How does a binder grip a surface where greasy side chains, charges and bare backbone lie side by side? That is the problem posed by this site on a STAS domain-containing protein from Acidobacteriota, where a short helix and its adjoining loops sit beside a stretch of strands. Nonpolar groups there are best shielded from water, while any polar group that gets covered needs a new partner.

The target sequence, possibly one domain of a larger protein, is: MILQFTKRQIEPGMTSLEIRGSIHCGPECARLERQVEELIGISETRVILDMAGVTHMDSAAIGSLVRCLVKLKKAGGGLRMACAQPMVDYCLKITKLDKMLPNYGSVGEAAMGFSAAGTAQA

The binder is a nanobody, which starts as: QVQLVESGGGLVQAGGSLRLSCAASGFISDRSATGWYRQAPGKEREFVAAISSRDGRTYYADSVKGRFTISRDNAKNTVYLQMNSLKPEDTAVYYCAVATYDSSRGPRYEFYWGQGTQVTVSS

The predicted pose of the binder on its target:
């Protein structure tokens, strides 16, 4: 499946980025990072990755998630992840990044308390 | 459409307890979260707590962890916020909110809000 992105604003400054397909090293990682850069450029700095449609992810894609998180935090926001399938969730656990990027059960859960000030926590 | 009705607010002395209720009318999908926000005079609305419709996982603001407990009664379609060890700083209008996902009408998210219930904690 060709990698597809859909952006949906939830409220001002908060956008969900729905991802469908497989994320492999190289072009797919670059495309994901570009989507995040575009959101930063329009002051949408609280980003929720809707991972329900992500069927595969390799270690390079994990690195891209961390880079996106760092960029979003530097811009005054953050990155949250929702609906990751078991394989993706496992990859985050074995790399010990599951504390940094918790897998929320839904975009609604990830949106609750996701403020610009970062006051809410899982 | 989801409608939310809060109840249980009132006046209480510091150190006391209150339980807020949020009764929902309408359908809330299993891809939703229900929770509480609060707004004190002159301040921005802030997140308090949330509970997942899917599996009951809970989330709390740091300022309320250990003092507040959110719970859900699925049979009554009601979410509760048990507030213990109340402080004057907890004085606010408390709003019930739902962040819901409805795939039946396309992939979209919406926040629904109740009208609020006043909680006043006297020193």
């Amino acid at each position: 499946m060709i990698l597809q992105f859909t952006k949906r604003q939830i409220e001002p400054g908060m956008t969900s980025l729905e991802i469908r397909g497989s994320i492999h090293c190289g072009p797919e990682c670059a495309r994901l990072e570009r989507q995040v850069e575009e959101l930063i450029g329009i002051s949408e700095t609280r980003v929720i990755l809707d991972m329900a449609g992500v069927t595969h992810m390799d270690s390079a894609a994990i690195g891209s998630l961390v880079r996106c998180l760092v960029k979003l935090k530097k811009a005054g926001g953050g990155l949250r992840m929702a609906c990751a399938q078991p394989m993706v969730d496992y990859c985050l656990k074995i790399t010990k990044l599951d504390k940094m990027l918790p897998n929320y059960g839904s975009v609604g859960e990830a949106a609750m308390g996701f403020s610009a000030a970062g006051t809410a926590q899982a | 459409q989801v409608q939310l009705v809060e109840s249980g607010g009132g006046l209480v002395q510091a150190g006391g307890s209150l339980r807020l209720s949020c009764a929902a009318s309408g359908f809330i999908s299993d891809r939703s979260a229900t929770g509480w926000y609060r707004q004190a005079p002159g301040k921005e609305r802030e997140f308090v707590a949330a509970i997942s419709s899917r599996d009951g996982r809970t989330y709390y603001a740091d300022s309320v962890k250990g003092r507040f407990t959110i719970s859900r009664d699925n049979a009554k379609n009601t979410v509760y916020l048990q507030m213990n060890s109340l402080k004057p700083e907890d004085t606010a209008v408390y709003y019930c909110a739902v962040a819901t996902y409805d795939s039946s009408r396309g992939p979209r998210y919406e926040f629904y809000w109740g009208q609020g219930t006043q909680v006043t904690v006297s020193s």

Residues are numbered sequentially along each chain, without an antibody numbering scheme. Every structure and every effect on binding described here is a computer prediction, plausible perhaps, but never measured.

In the starting model, binder A33, Y37, F47, A50 and F111 gather around target M112. Binder S52 and Y59 hydrogen-bond to target E109, and the CDR3 loop reaches across to target R8 and I10. Each step mutates the best design so far and is compared with it.

Binder G35, in CDR1, only grazes target M112. What does G35M do?

Result: The modelled interaction gets much weaker, and the variant has no reliable placement on the target. Glycine has no side chain, so a methionine probably intrudes on space that M112 or the surrounding binder residues need. The starting design stays.

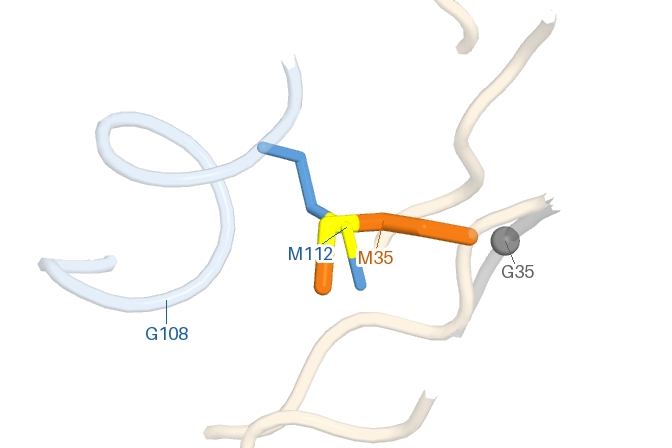
G35M near target G108 and M112, overlaid on the earlier pose, with the old side chain gray, the new one orange and target residues blue, as in all close-ups. These views use one predicted model apiece and draw its polar contacts as dashes; the text goes by what most predictions agree on, which may be fewer bonds.

Binder S52, in CDR2, lies against target E109 and hydrogen-bonds to it, while Y109, in CDR3, rests on target I10 and V107. How does S52H/Y109S fare?

Result: It performs about equally in silico, and is not kept. The binder, however, sits differently. Its H52 meets target Y90, and its S109 touches target C91 and I94 and makes a backbone hydrogen bond to target S59. Since the pose has changed, the tie does not show that the original contacts are dispensable.

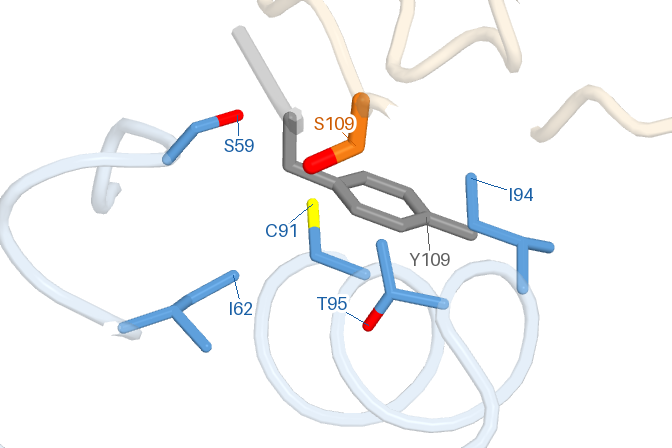
Y109S with target S59, I62, C91, I94 and T95, the earlier binder overlaid on the variant's pose.

Binder V98, at the base of CDR3, makes only glancing contact with target M112. What follows from V98M?

Result: This variant underperforms badly in silico and is dropped, with no dependable pose to inspect. The longer methionine may crowd the space around M112, or the base of the loop may need a compact, branched valine to hold its shape.

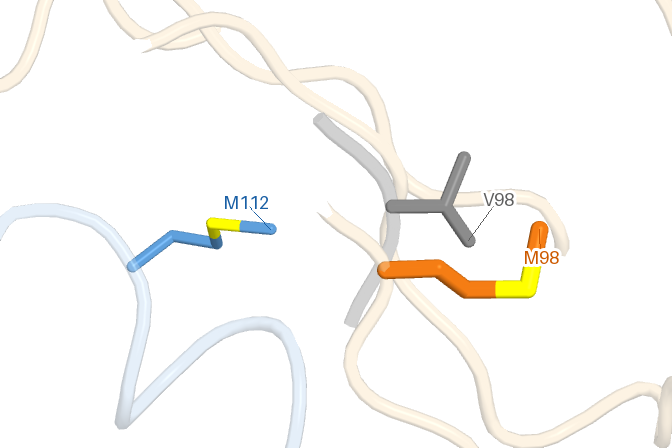
V98M beside target M112.

Binder A50, in CDR2, sits against target M112, and A99, in CDR3, against target G108. What is the effect of A50Y/A99L?

Result: The modelled interaction weakens sharply, no trustworthy pose emerges, and the pair is discarded. Both alanines already reach the target, so there is probably too little room for at least one of these much larger replacements. The step cannot tell us which.

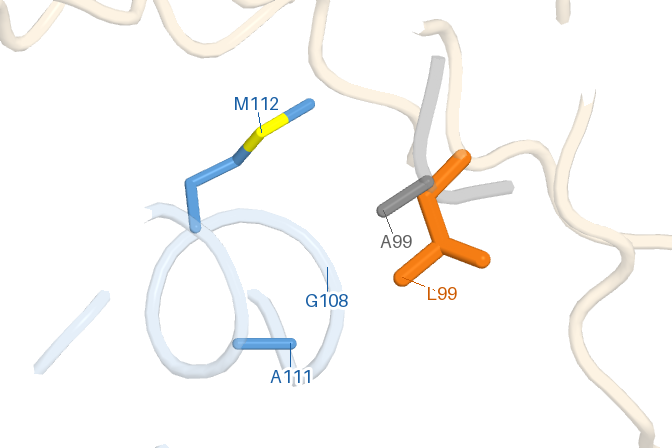
A99L with target G108, A111 and M112, overlaid on the earlier pose.

Binder R54, in CDR2, leans on target G105. How does R54F compare?

Result: It falls far behind in silico, and the model cannot place it with confidence. A flexible, positive side chain may suit the neighborhood of target E109 better than a rigid, nonpolar ring, although the contact with G105 hardly explains so large a loss. The starting design is still the best so far.

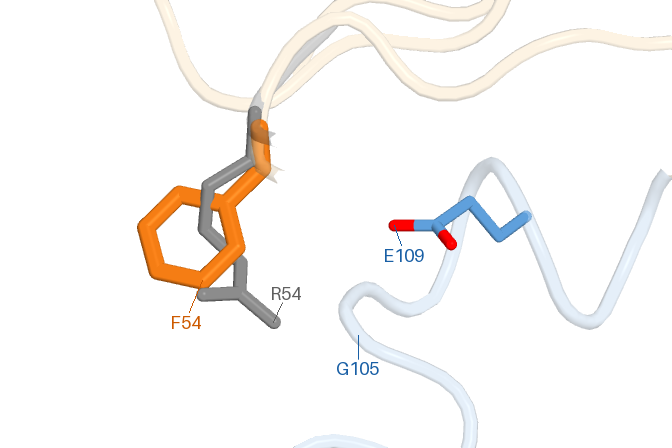
R54F with target G105 and E109, overlaid on the earlier pose.

Binder E110, in CDR3, has no consistent contact with the target. What happens with E110K?

Result: The modelled interaction gets stronger, and K110 is carried forward. The lysine merely brushes target I10, too little to account for the gain. One possibility is that reversing the charge suits strands that carry the acidic target residues E11, E18 and D50, though no salt bridge from K110 appears.

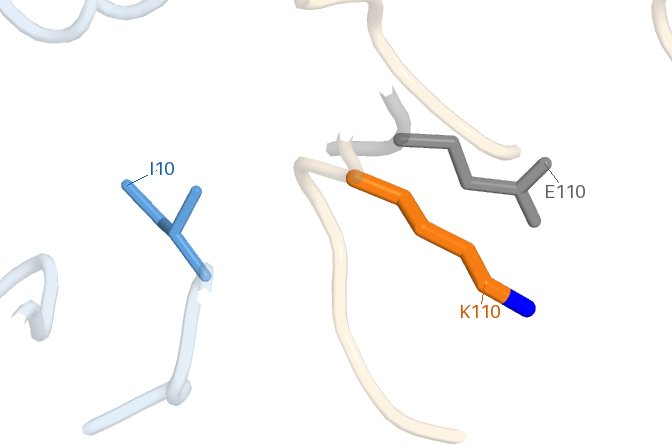
E110K next to target I10.

Binder G35 still lies just within reach of target M112. What does G35I do in the design carrying K110?

Result: The variant underperforms by a wide margin in silico, has no credible pose, and is set aside. A flexible methionine and a branched isoleucine have now fared alike, which suggests that bulk itself is the trouble at this position.

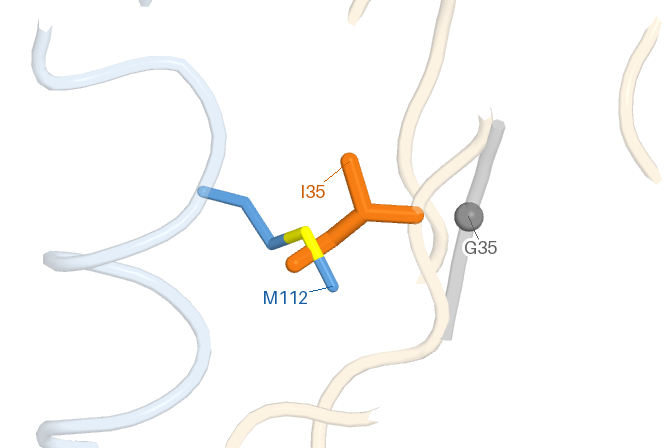
G35I near target M112, overlaid on the earlier pose.

Binder A33, in CDR1, touches target E109 and M112. What comes of A33P?

Result: The modelled interaction is essentially unchanged, so A33 stays. Proline keeps both contacts and also reaches target G108, while binder R57 regains a hydrogen bond it had at the start, to the backbone of target N103. The compact ring seems to fit, but extra contacts need not bring a predicted benefit.

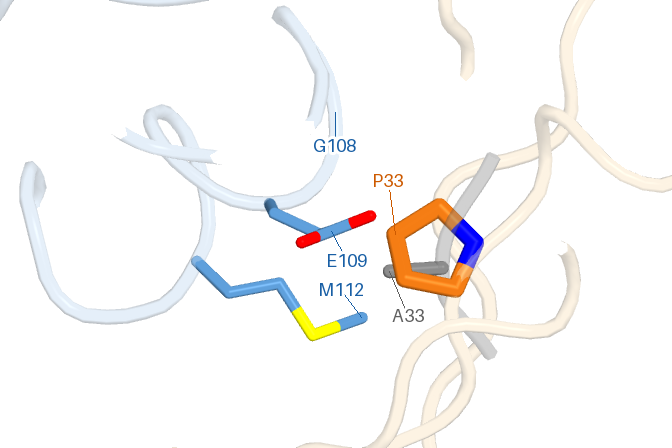
A33P with target G108, E109 and M112.

In the best design so far, binder F111 in CDR3 spreads over target I10, E11, M14, A111 and M112. How does F111G fare?

Result: The modelled interaction becomes far weaker, no pose can be trusted, and the mutation is rejected. Removing the side chain probably uncovers a largely nonpolar patch between strand and helix, and glycine may also make the loop too mobile.

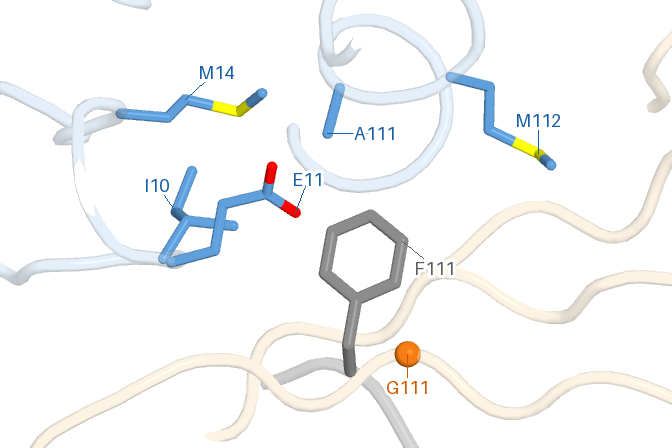
F111G with target I10, E11, M14, A111 and M112.

Binder Y59, in CDR2, lies against target Y104, E109 and A122 and hydrogen-bonds to E109, while R108, in CDR3, just grazes target R8. What does Y59S/R108Y do?

Result: The pair underperforms in silico and is not adopted. Binder S59 still hydrogen-bonds to target E109 but no longer reaches Y104 or A122, and binder Y108 settles on target Q9. Nearby contacts shift too: binder S52 gains contacts with target G105 and S106, while binder R54 loses its hold on G105 and a salt bridge to E109. Losing the aromatic surface at position 59 is a plausible cause, but neither mutation is tested alone.

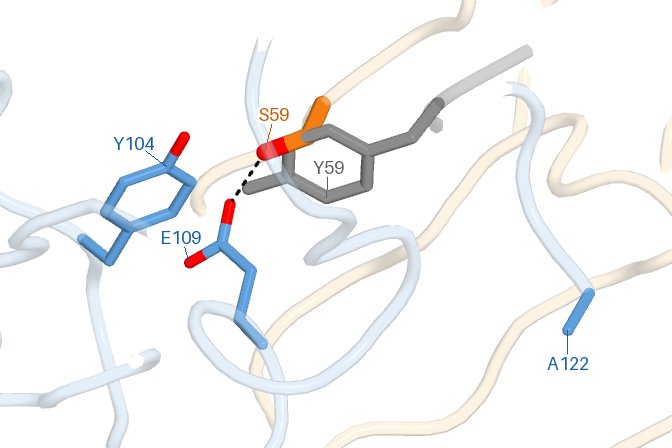
Y59S with target Y104, E109 and A122.

Binder R31, in CDR1, now only skims target S106 and G108. Binder S52 hydrogen-bonds to target E109, and F111 covers the patch from target I10 to M112. What is the effect of R31G/S52A/F111I?

Result: The modelled interaction strengthens, and all three mutations are carried forward. The backbone of binder G31 hydrogen-bonds to target S106 and to the backbone of G108. Binder A52 rests on target E109 without a hydrogen bond, and I111 keeps only the contact with target I10. Binder A99 now reaches target M112, while A33 slips off it and R54 loses its contacts with G105 and E109. Smaller side chains may let the binder sit closer against the helix, though this step alone cannot divide the credit.

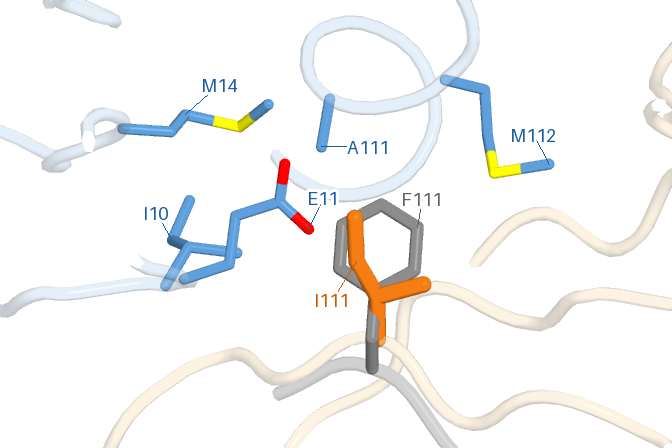
F111I with target I10, E11, M14, A111 and M112.

Binder I111 rests on target I10. With G31 and A52 in place, what does the reversal I111F do?

Result: The modelled interaction gets weaker, so I111 stays. Phenylalanine recovers its broad contact with target I10, E11, M14, A111 and M112, but binder A99 loses touch with M112. This isolates position 111: in this background, isoleucine is preferred even though it touches less. Taken with the glycine variant, it suggests that the position needs some nonpolar bulk, but that a ring may hold neighboring residues off the helix.

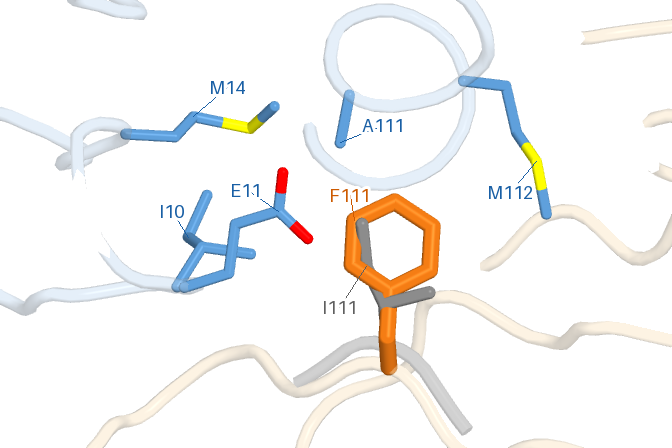
I111F with target I10, E11, M14, A111 and M112.

Binder P107, in CDR3, hydrogen-bonds through its backbone to target R8. How does P107R compare?

Result: It outperforms the best design so far in silico and takes its place. The hydrogen bond is gone and the arginine makes only slight contact with target R8, so the contacts do not explain the improvement. Added positive charge near the target's acidic strand residues, or a loop freed from proline's constraint, might contribute.

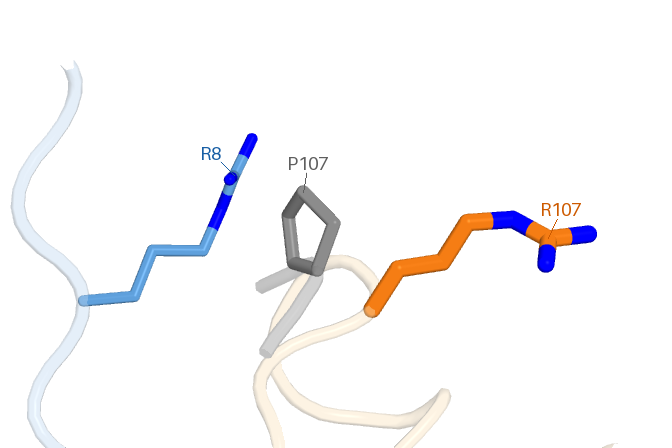
P107R beside target R8.

Binder A99 touches target G108 and M112, while Y101, also in CDR3, has no lasting contact with the target. What follows from A99V/Y101S?

Result: The modelled interaction grows stronger, and both mutations are kept. Binder V99 lies on target G108 and A111, and S101 remains out of steady contact. Binder R107 now lies against target E18 and D50 and forms a salt bridge with D50, while binder Y109 leaves target G108 and I111 leaves I10. Valine may fit the small helix residues well, or the serine may let the loop rearrange. Because the earlier leucine at position 99 came with A50Y, these steps set no firm size limit there.

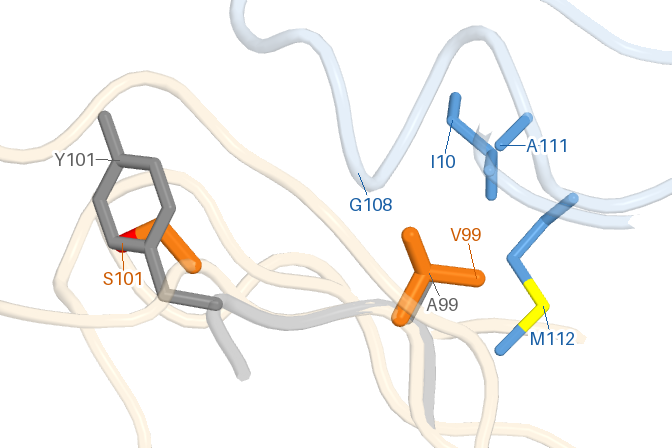
A99V/Y101S with target I10, G108, A111 and M112.

Binder G31 makes backbone hydrogen bonds to target S106 and G108, and its neighbor S32 lightly touches the same residues. What does G31K/S32G do?

Result: The variant underperforms in silico and is not kept. Binder K31 retains those hydrogen bonds, so they do not require glycine, and G32 touches the target as lightly as serine did. The differences appear in CDR3. Binder R107 gains a salt bridge to target E18 but packs less against D50, I111 returns to target I10, and K110 loses a hydrogen bond to the backbone of target Q9. Moving the glycine may alter the shape of CDR1 and nudge the whole binder, but the cause is uncertain.

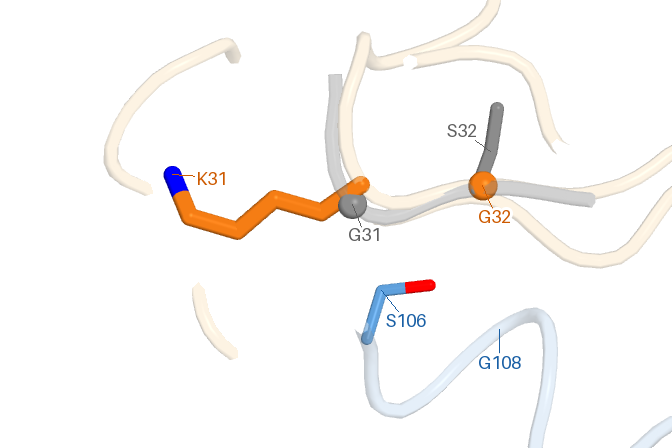
G31K/S32G with target S106 and G108.

The best design overall carries R31G/S52A/A99V/Y101S/P107R/E110K/F111I. It far outperforms the starting design in silico, and its interface is predicted with confidence.

Its sequence is: QVQLVESGGGLVQAGGSLRLSCAASGFISDGSATGWYRQAPGKEREFVAAIASRDGRTYYADSVKGRFTISRDNAKNTVYLQMNSLKPEDTAVYYCAVVTSDSSRGRRYKIYWGQGTQVTVSS

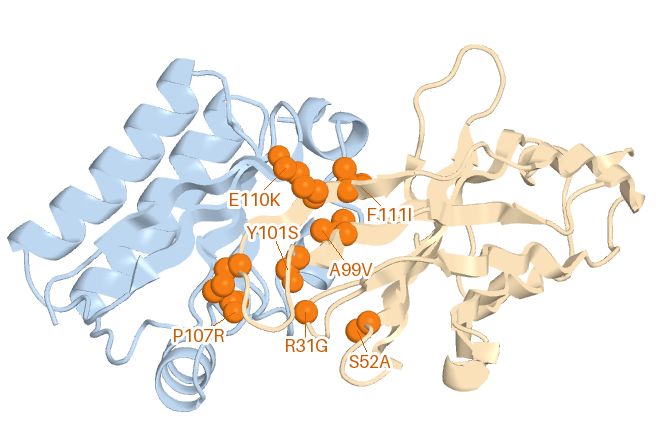
The whole final complex, with the target pale blue, the binder pale orange and side chains that differ from the start shown as orange spheres.

What, then, does this target want? The predictions favor a close fit around target M112, supplied by the aromatic framework residues Y37 and F47 and the small A33 and A50, with Y37 also hydrogen-bonding to the backbone of target G113. Along the helix, the favored design uses compact residues: G31 offers its backbone to target S106 and G108, A52 meets E109, and V99 covers G108 and A111. Binder Y59 provides both a ring for target Y104 and a hydroxyl for E109.

On the strands, the predictions favor positive charge in CDR3, with binder R107 pairing with target D50 and K110 hydrogen-bonding to the backbone of Q9. They also favor a medium-sized nonpolar residue at binder position 111, beside target E11, while binder Y109 covers target I10 and V107.

They argue against bulk at binder position 35, methionine at 98, phenylalanine at 54 and glycine at 111, and against the pairs A50Y/A99L, Y59S/R108Y and G31K/S32G. Around this helix, a snug fit appears to count for more than a large side chain with many contacts.